Side-chain recognition between a minibinder and a bacterial DNA methylase

The target, a bacterial N-6 adenine-specific DNA methylase: MGGVLNMDPVLIQALQEVSDPEFPISIVDMGLIYGVEMQGNTAHVTMTYTSTGCGCMQWIESDIKKRLLQEESVLEVEIEVVWSPAWTVDQMSEAGKKILKSWGVSSK

The starting minibinder, of 83 residues: SRRRLVERFIERRARFLRRLIERVRNREDRRELRRALERIRDRLVELILERLPGASPEEIEDFIRRAGPFRLLFRFIEERINQ

Here is the predicted structure of the unmutated complex.
């Protein structure tokens, strides 16, 4: 599973500002980002979604590109969507789980 | 109105989940899940109106059918029924 190997700290901090529109929770707090690294001037993102049928993938990917292109070193963004390992609620950060709980939905 | 149309489509999906929530034995859990369902419903109405302003009824219905929050809520309901 190659997507967990690198988490560029500048890029991951930038991705904290990108929210899942269906769950207004950071995509990082949702546990969707498996890896993000610079390869030359290209930011390479490896990520997943909560299910294979997610209807807002293009919106999230557009928002990721928009945010990362604001970084001076980033000229291009490439996004690889992977489905293994499958997303589970245990991948959410404690902050993300607290936000879900404030909606009245408890995670384990 | 377009808002009322969207609300009716979402309500069709929500009805199923409401019936499942009533199978949850714990009273406090049922109340939390009902509140969650209403918040998700309201969020999806606003999202559809914001992001799909020109979408056909078919496109709206397809989006609702695939909506992640309903799928995740269903999983949480199932967990509570099975406990």

The target's site combines loops at Pro21–Phe23, Thr50–Gly55 and Gly104–Lys108 with the aromatic side chains of Trp59, Trp87 and Trp103. All structures and binding changes described here are predictions of a computational model, not experimental observations. Each design is made from, and compared with, the best so far, called the baseline.

1. P69A replaces a proline in binder helix 4, whose contacts are uncertain because the starting design cannot be reliably placed. The design is predicted to bind far better and becomes the baseline. Ala69 lies against target Glu22 and Phe23 and hydrogen-bonds through its backbone to Glu22. Proline lacks an amide hydrogen, so supplying one probably helps.

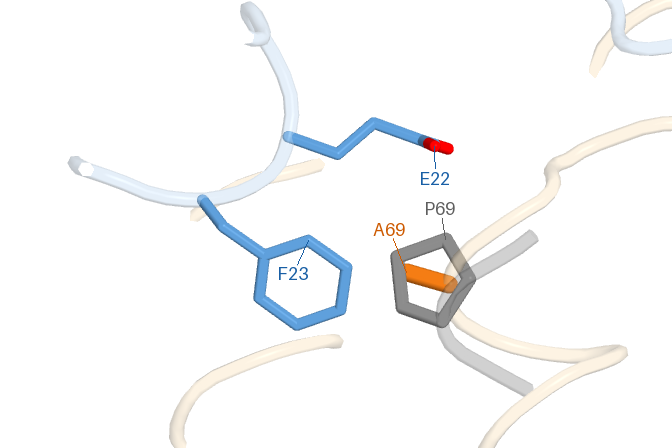
P69A beside target Glu22 and Phe23, with the old side chain gray, the new one orange and target residues blue. Here and below, any dashes link polar atoms that lie close in one sampled model; some don't hold up in repeat predictions, and the text doesn't count them.

2. R51I replaces a helix 2 arginine that rests on target Trp59 and forms a salt bridge with Asp63. Predicted affinity is far lower, and the baseline stands. No dependable binding mode remains. A short, β-branched side chain may fit poorly against the tryptophan.

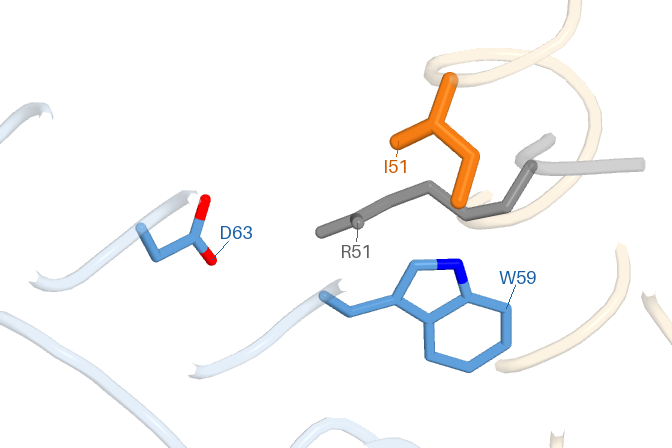
R51I with target Trp59 and Asp63.

3. G68R and E79N alter helix 4, where the Gly68 backbone hydrogen-bonds to target Glu22 and Glu79 grazes target Ser107 and Lys108. The pair is computed to be unfavorable and is dropped. Arg68 keeps the backbone bond and adds salt bridges to target Asp20 and Glu22, while Asn79 has no persistent partner. Binder Arg66 loses its backbone bond to target Gly55, suggesting a disturbed fit, though neither substitution can be blamed alone.

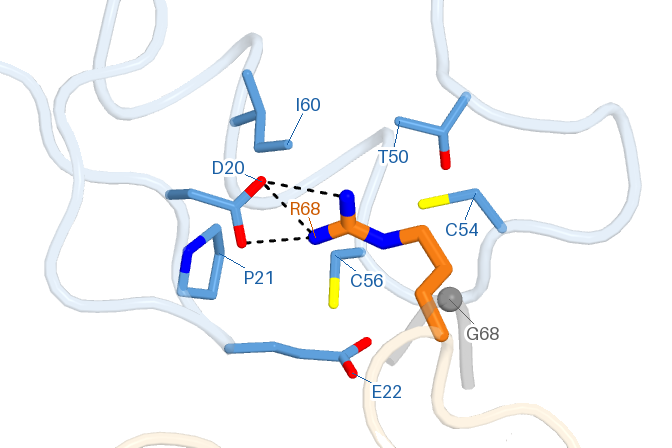
G68R among target residues including Asp20, Glu22 and Cys54.

4. L72G removes a helix 4 side chain nestled against target Phe23 and Trp87. It is predicted to be severely damaging, so leucine stays. The binder's placement becomes uncertain, probably because glycine both leaves a hydrophobic gap and loosens the helix.

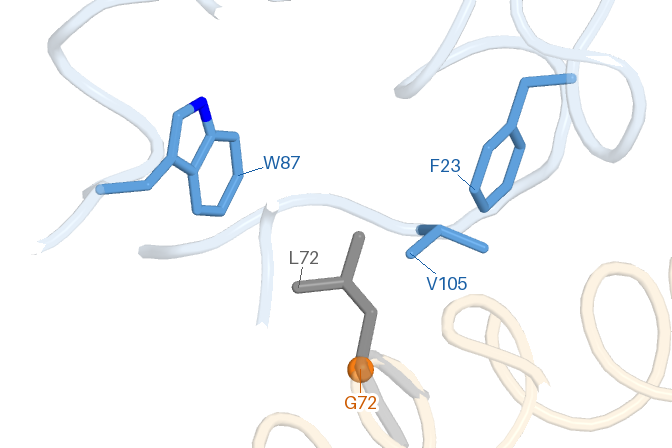
L72G, superimposed on the earlier pose, with target Phe23, Trp87 and Val105.

5. A36D puts a carboxylate in helix 2, where alanine touches target Gly104 and Val105. The design is far inferior by the score and is set aside. It has no well-defined position on the target. This close approach probably leaves little room for a larger group or for the water a charge needs.

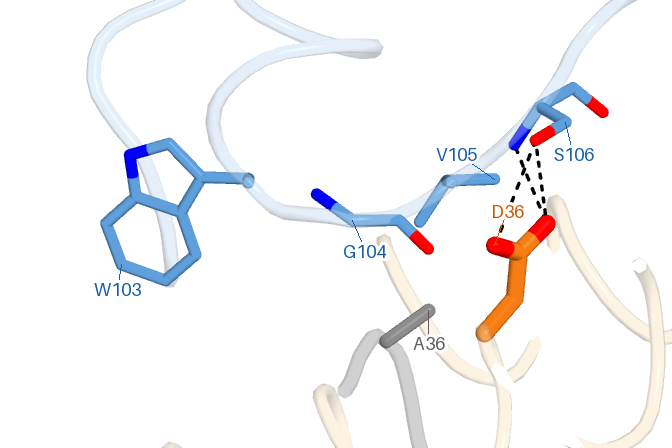
A36D beside the target segment from Trp103 to Ser106.

6. A36G removes the methyl group from the same alanine, next to target Gly104 and Val105. Predicted affinity is higher, and the substitution is carried forward. Gly36 makes a backbone-to-backbone hydrogen bond with target Trp103, while binder Ile40 reaches target Val105 and binder Asp29 pairs with target Lys108. Glycine apparently lets the helix settle closer, outweighing its usual cost in helix stability.

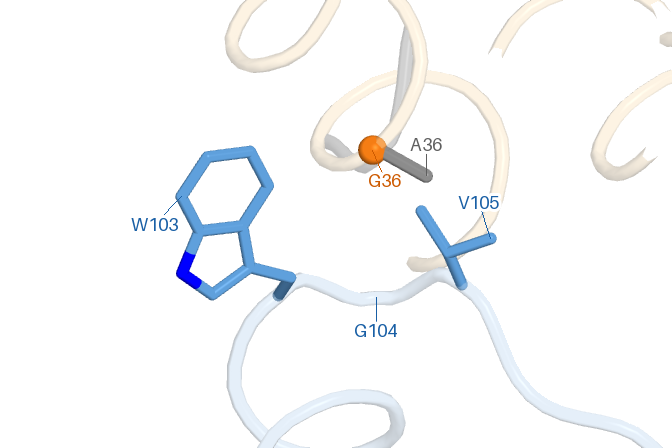
A36G with target Trp103, Gly104 and Val105.

7. R35K exchanges a helix 2 arginine that only brushes target Ser102, Trp103 and Gly104. Predicted affinity is about the same, and arginine is retained. Lys35 skims Trp103, and the salt bridge from binder Asp29 to target Lys108 disappears, which suggests that this ion pair contributes little.

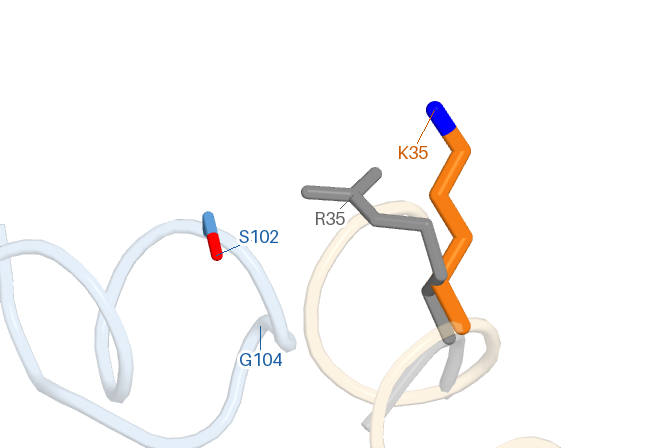
R35K near target Ser102 and Gly104.

8. L73E replaces a helix 4 leucine in marginal contact with target Val105. The design is predicted to bind far worse and is discarded. Glu73 is just as peripheral, but contacts shift elsewhere, and binder Arg66 loses its hydrogen bonds to target Gly53 and Gly55. Leucine may support the binder's own hydrophobic packing, which a charge would upset.

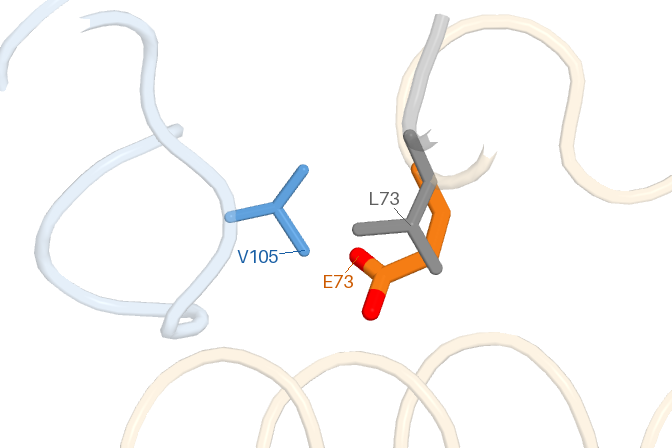
L73E near target Val105.

9. G68N adds an amide side chain to the glycine whose backbone engages target Glu22. The design is inferior by the score, and glycine remains. Asn68 preserves that bond, adds hydrogen bonds to target Thr50 and Ser51, and touches Cys54. These gains do not explain the result; the backbone here may prefer a conformation most accessible to glycine.

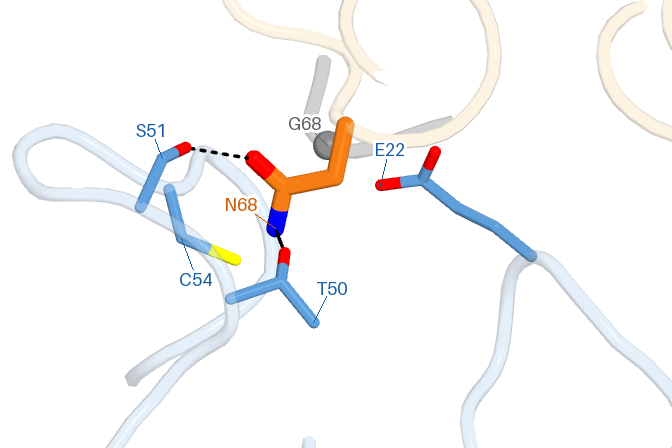
G68N with target Glu22, Thr50, Ser51 and Cys54.

10. R71K shortens a helix 4 residue that hydrogen-bonds to target Ser51 and the backbone of Thr52. The substitution is predicted to be tolerated, without gain, and is not adopted. Lys71 keeps only the Thr52 bond, so the one to Ser51 seems dispensable.

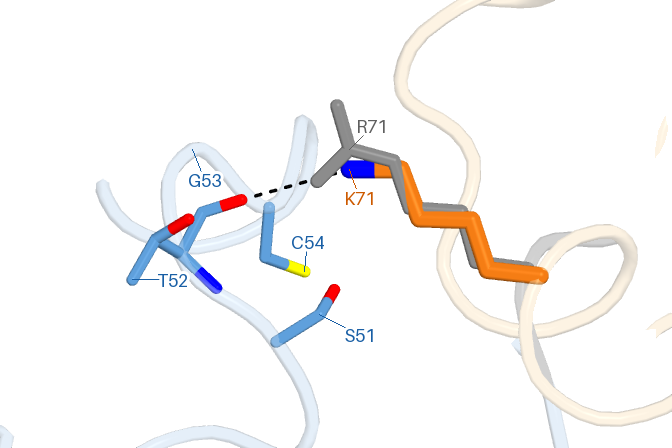
R71K beside the target loop from Ser51 to Cys54.

11. R51K and L52M change the end of helix 2 and the following loop. Both original residues lean on target Trp59, and the arginine also pairs with target Asp63. The combination is computed to be favorable and becomes the baseline. Lys51 and Met52 both stay against Trp59, without the salt bridge. Their flexible chains may conform better to the indole ring, but their contributions cannot be separated.

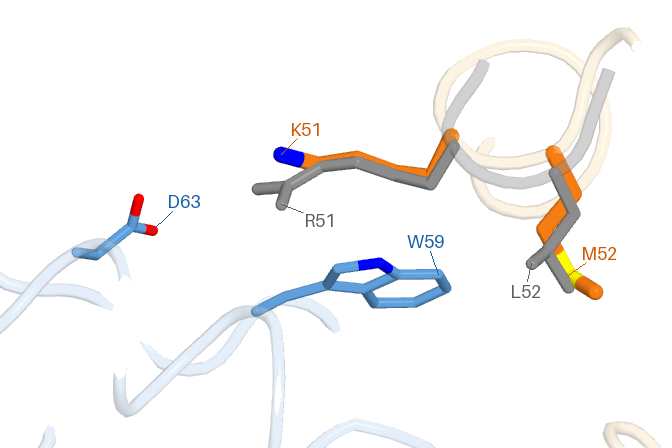
R51K and L52M with target Trp59 and Asp63.

12. K51F places an aromatic ring where lysine lies against target Trp59. Predicted affinity is lower, so lysine is kept. Phe51 still meets Trp59, and binder Leu47 gains contact with target Glu22. The contacts offer no clear cause, although a rigid ring may adapt less readily than an unbranched chain.

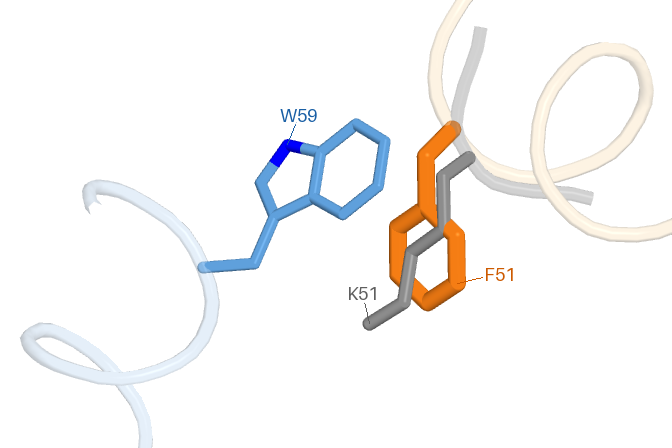
K51F beside target Trp59.

13. R75K replaces a helix 4 arginine that hydrogen-bonds to the backbone of target Thr50. The design is about level by the score, leaving the baseline unchanged. Lys75 makes no lasting target contact. The lost bond may be worth little more than the bonds to water that replace it.

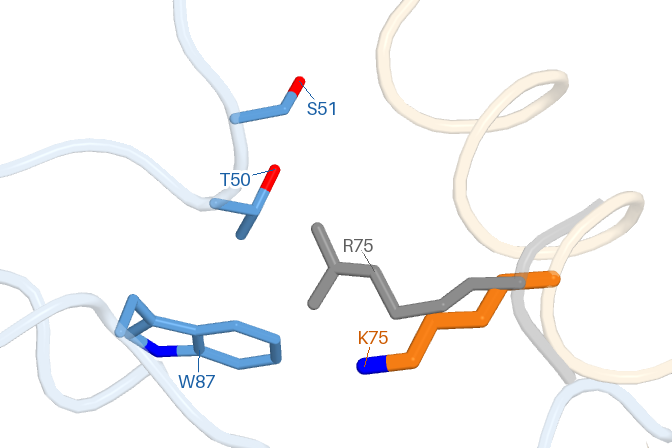
R75K with target Thr50, Ser51 and Trp87.

14. A69P restores proline where alanine contacts target Phe23 and bonds through its backbone to Glu22. The design is predicted to bind far worse, and alanine stays. Pro69 scarcely reaches Glu22, binder Gly68 loses its own bond to that residue, and binder Arg66 releases target Gly53 and Gly55. The ring and the missing amide hydrogen probably disrupt this whole group of backbone interactions.

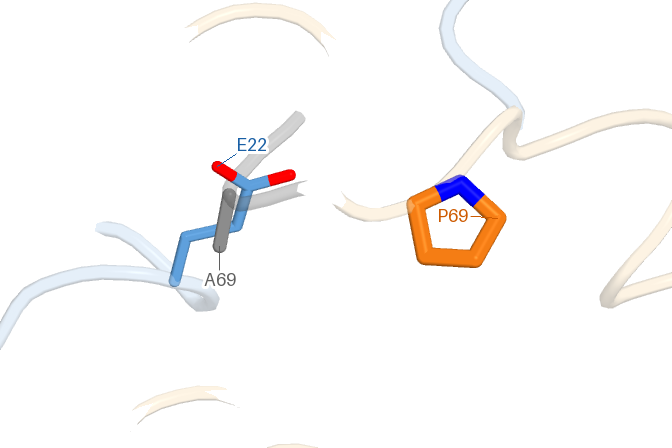
A69P near target Glu22, with the earlier binder superimposed on the new pose.

15. L33Y replaces a helix 2 leucine in glancing contact with target Gly104. The substitution is predicted to be advantageous and joins the baseline. Tyr33 hydrogen-bonds to the backbone of target Ser106, and binder Phe76 gains contact with target Val89. The longer, hydroxyl-tipped side chain likely spans a gap that leucine cannot.

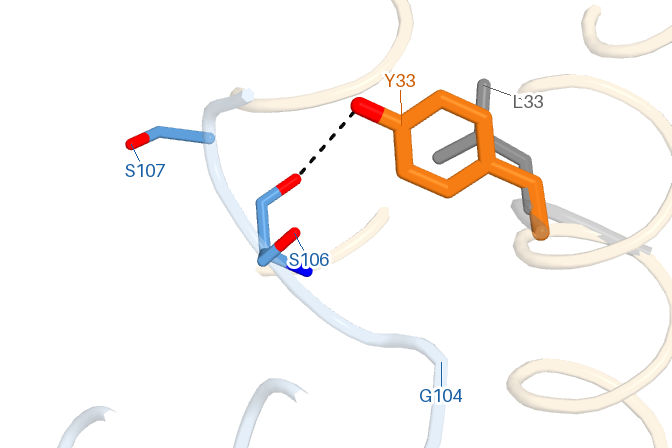
L33Y with target Gly104, Ser106 and Ser107.

16. A67H enlarges a binder loop residue that lightly touches target Glu22. It is computed to be strongly unfavorable and is not kept. His67 presses against Glu22 and hydrogen-bonds to it, but binder Ile40 and Leu44 lose contact with target Phe23 and Glu22, respectively. The imidazole seems to gain its bond at the expense of helix 2 packing.

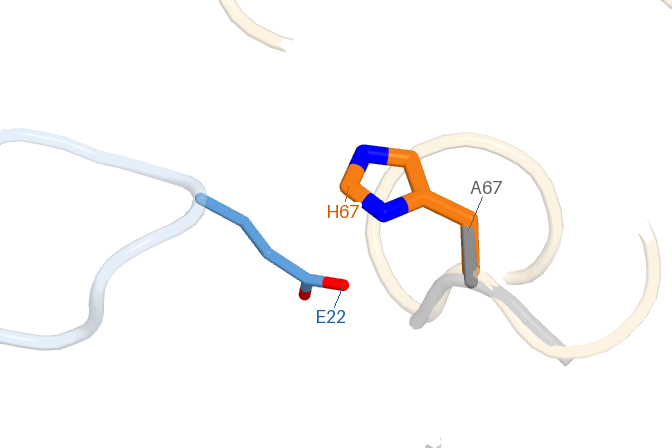
A67H beside target Glu22.

17. G36Y adds a large ring at the glycine whose backbone pairs with that of target Trp103. Predicted affinity is far lower, and glycine is retained. Tyr36 contacts target Phe23, Leu100 and Trp103, but the backbone bond is gone. Binder Tyr33, Arg35 and Ile40 also lose interactions, as though the ring wedges the helix away.

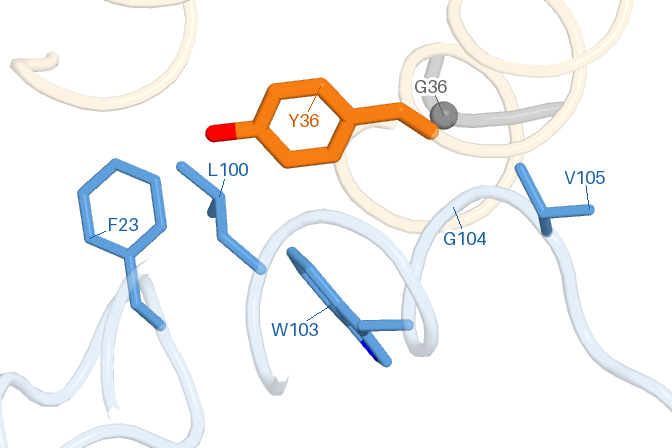
G36Y among target residues including Phe23, Leu100 and Trp103.

18. I40P replaces a helix 2 isoleucine seated among target Phe23, Trp103 and Val105. The design is far inferior by the score and is dropped. Pro40 holds no stable target contact, and binder Arg35, Arg66 and Ala69 lose interactions too. Proline probably removes a hydrophobic anchor while distorting the helix.

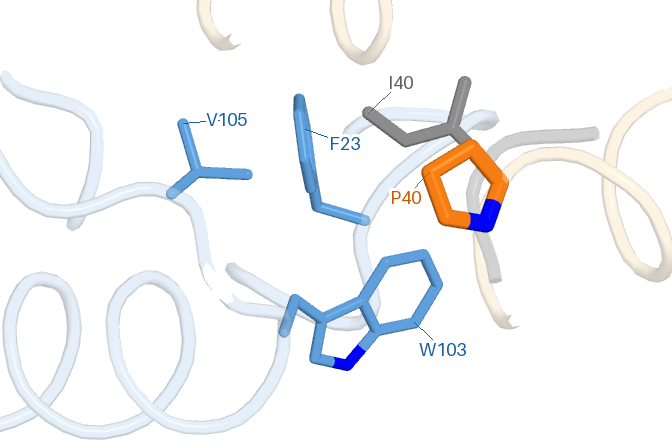
I40P with target Phe23, Trp103 and Val105.

19. M52W enlarges the loop methionine that rests on target Trp59. The design is predicted to bind worse, so methionine remains. Trp52 touches the same partner, leaving the result unexplained by contacts alone. A bulky, rigid indole may be harder to accommodate.

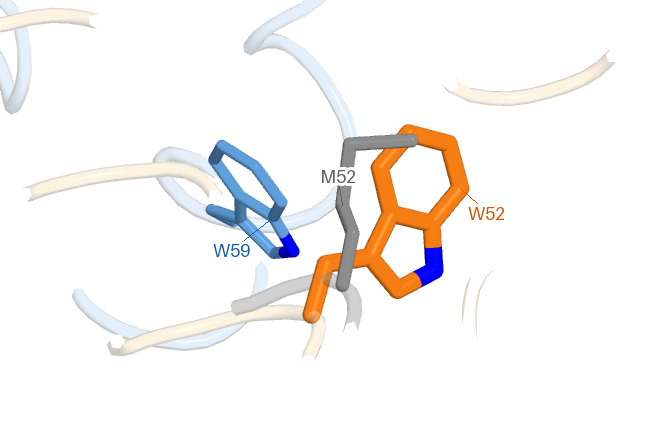
M52W beside target Trp59.

The best overall is design 15, which carries L33Y, A36G, R51K, L52M and P69A. It has a confidently modelled interface and is predicted to bind far better than the start.

Its sequence: SRRRLVERFIERRARFLRRLIERVRNREDRREYRRGLERIRDRLVELILEKMPGASPEEIEDFIRRAGAFRLLFRFIEERINQ

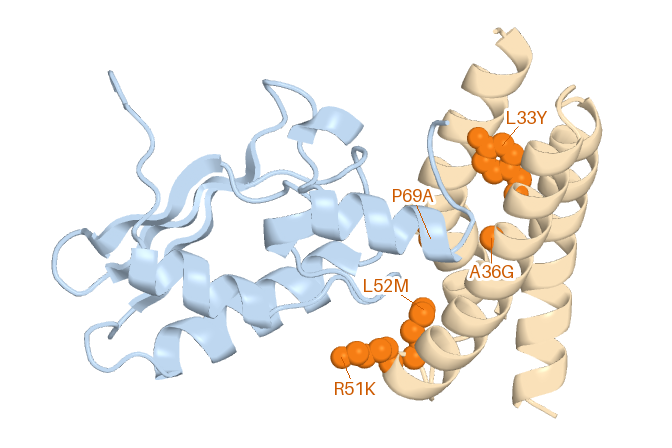
The final complex, with the target pale blue, the binder pale orange and side chains that differ from the start as orange spheres.

The predictions favor a binder that brings its backbone close to this target. Binder Gly36 bonds to the backbone of target Trp103, while small residues at binder positions 67–69 allow Gly68 and Ala69 to engage target Glu22. Hydrophobic side chains appear to anchor the fit, with binder Ile40 and Leu72 meeting target Phe23 and the nearby tryptophans. The predictions also favor tyrosine at binder position 33, reaching target Ser106, and the flexible Lys51–Met52 pair against target Trp59.

Lysine is predicted to serve about as well as arginine at binder positions 35, 71 and 75. The changes computed to be unfavorable are proline at 40 or 69, larger side chains at 36, 67 or 68, glycine at 72, glutamate at 73, isoleucine at 51 and aromatic rings at 51 or 52. In these models, preserving the close fit matters more than adding polar contacts.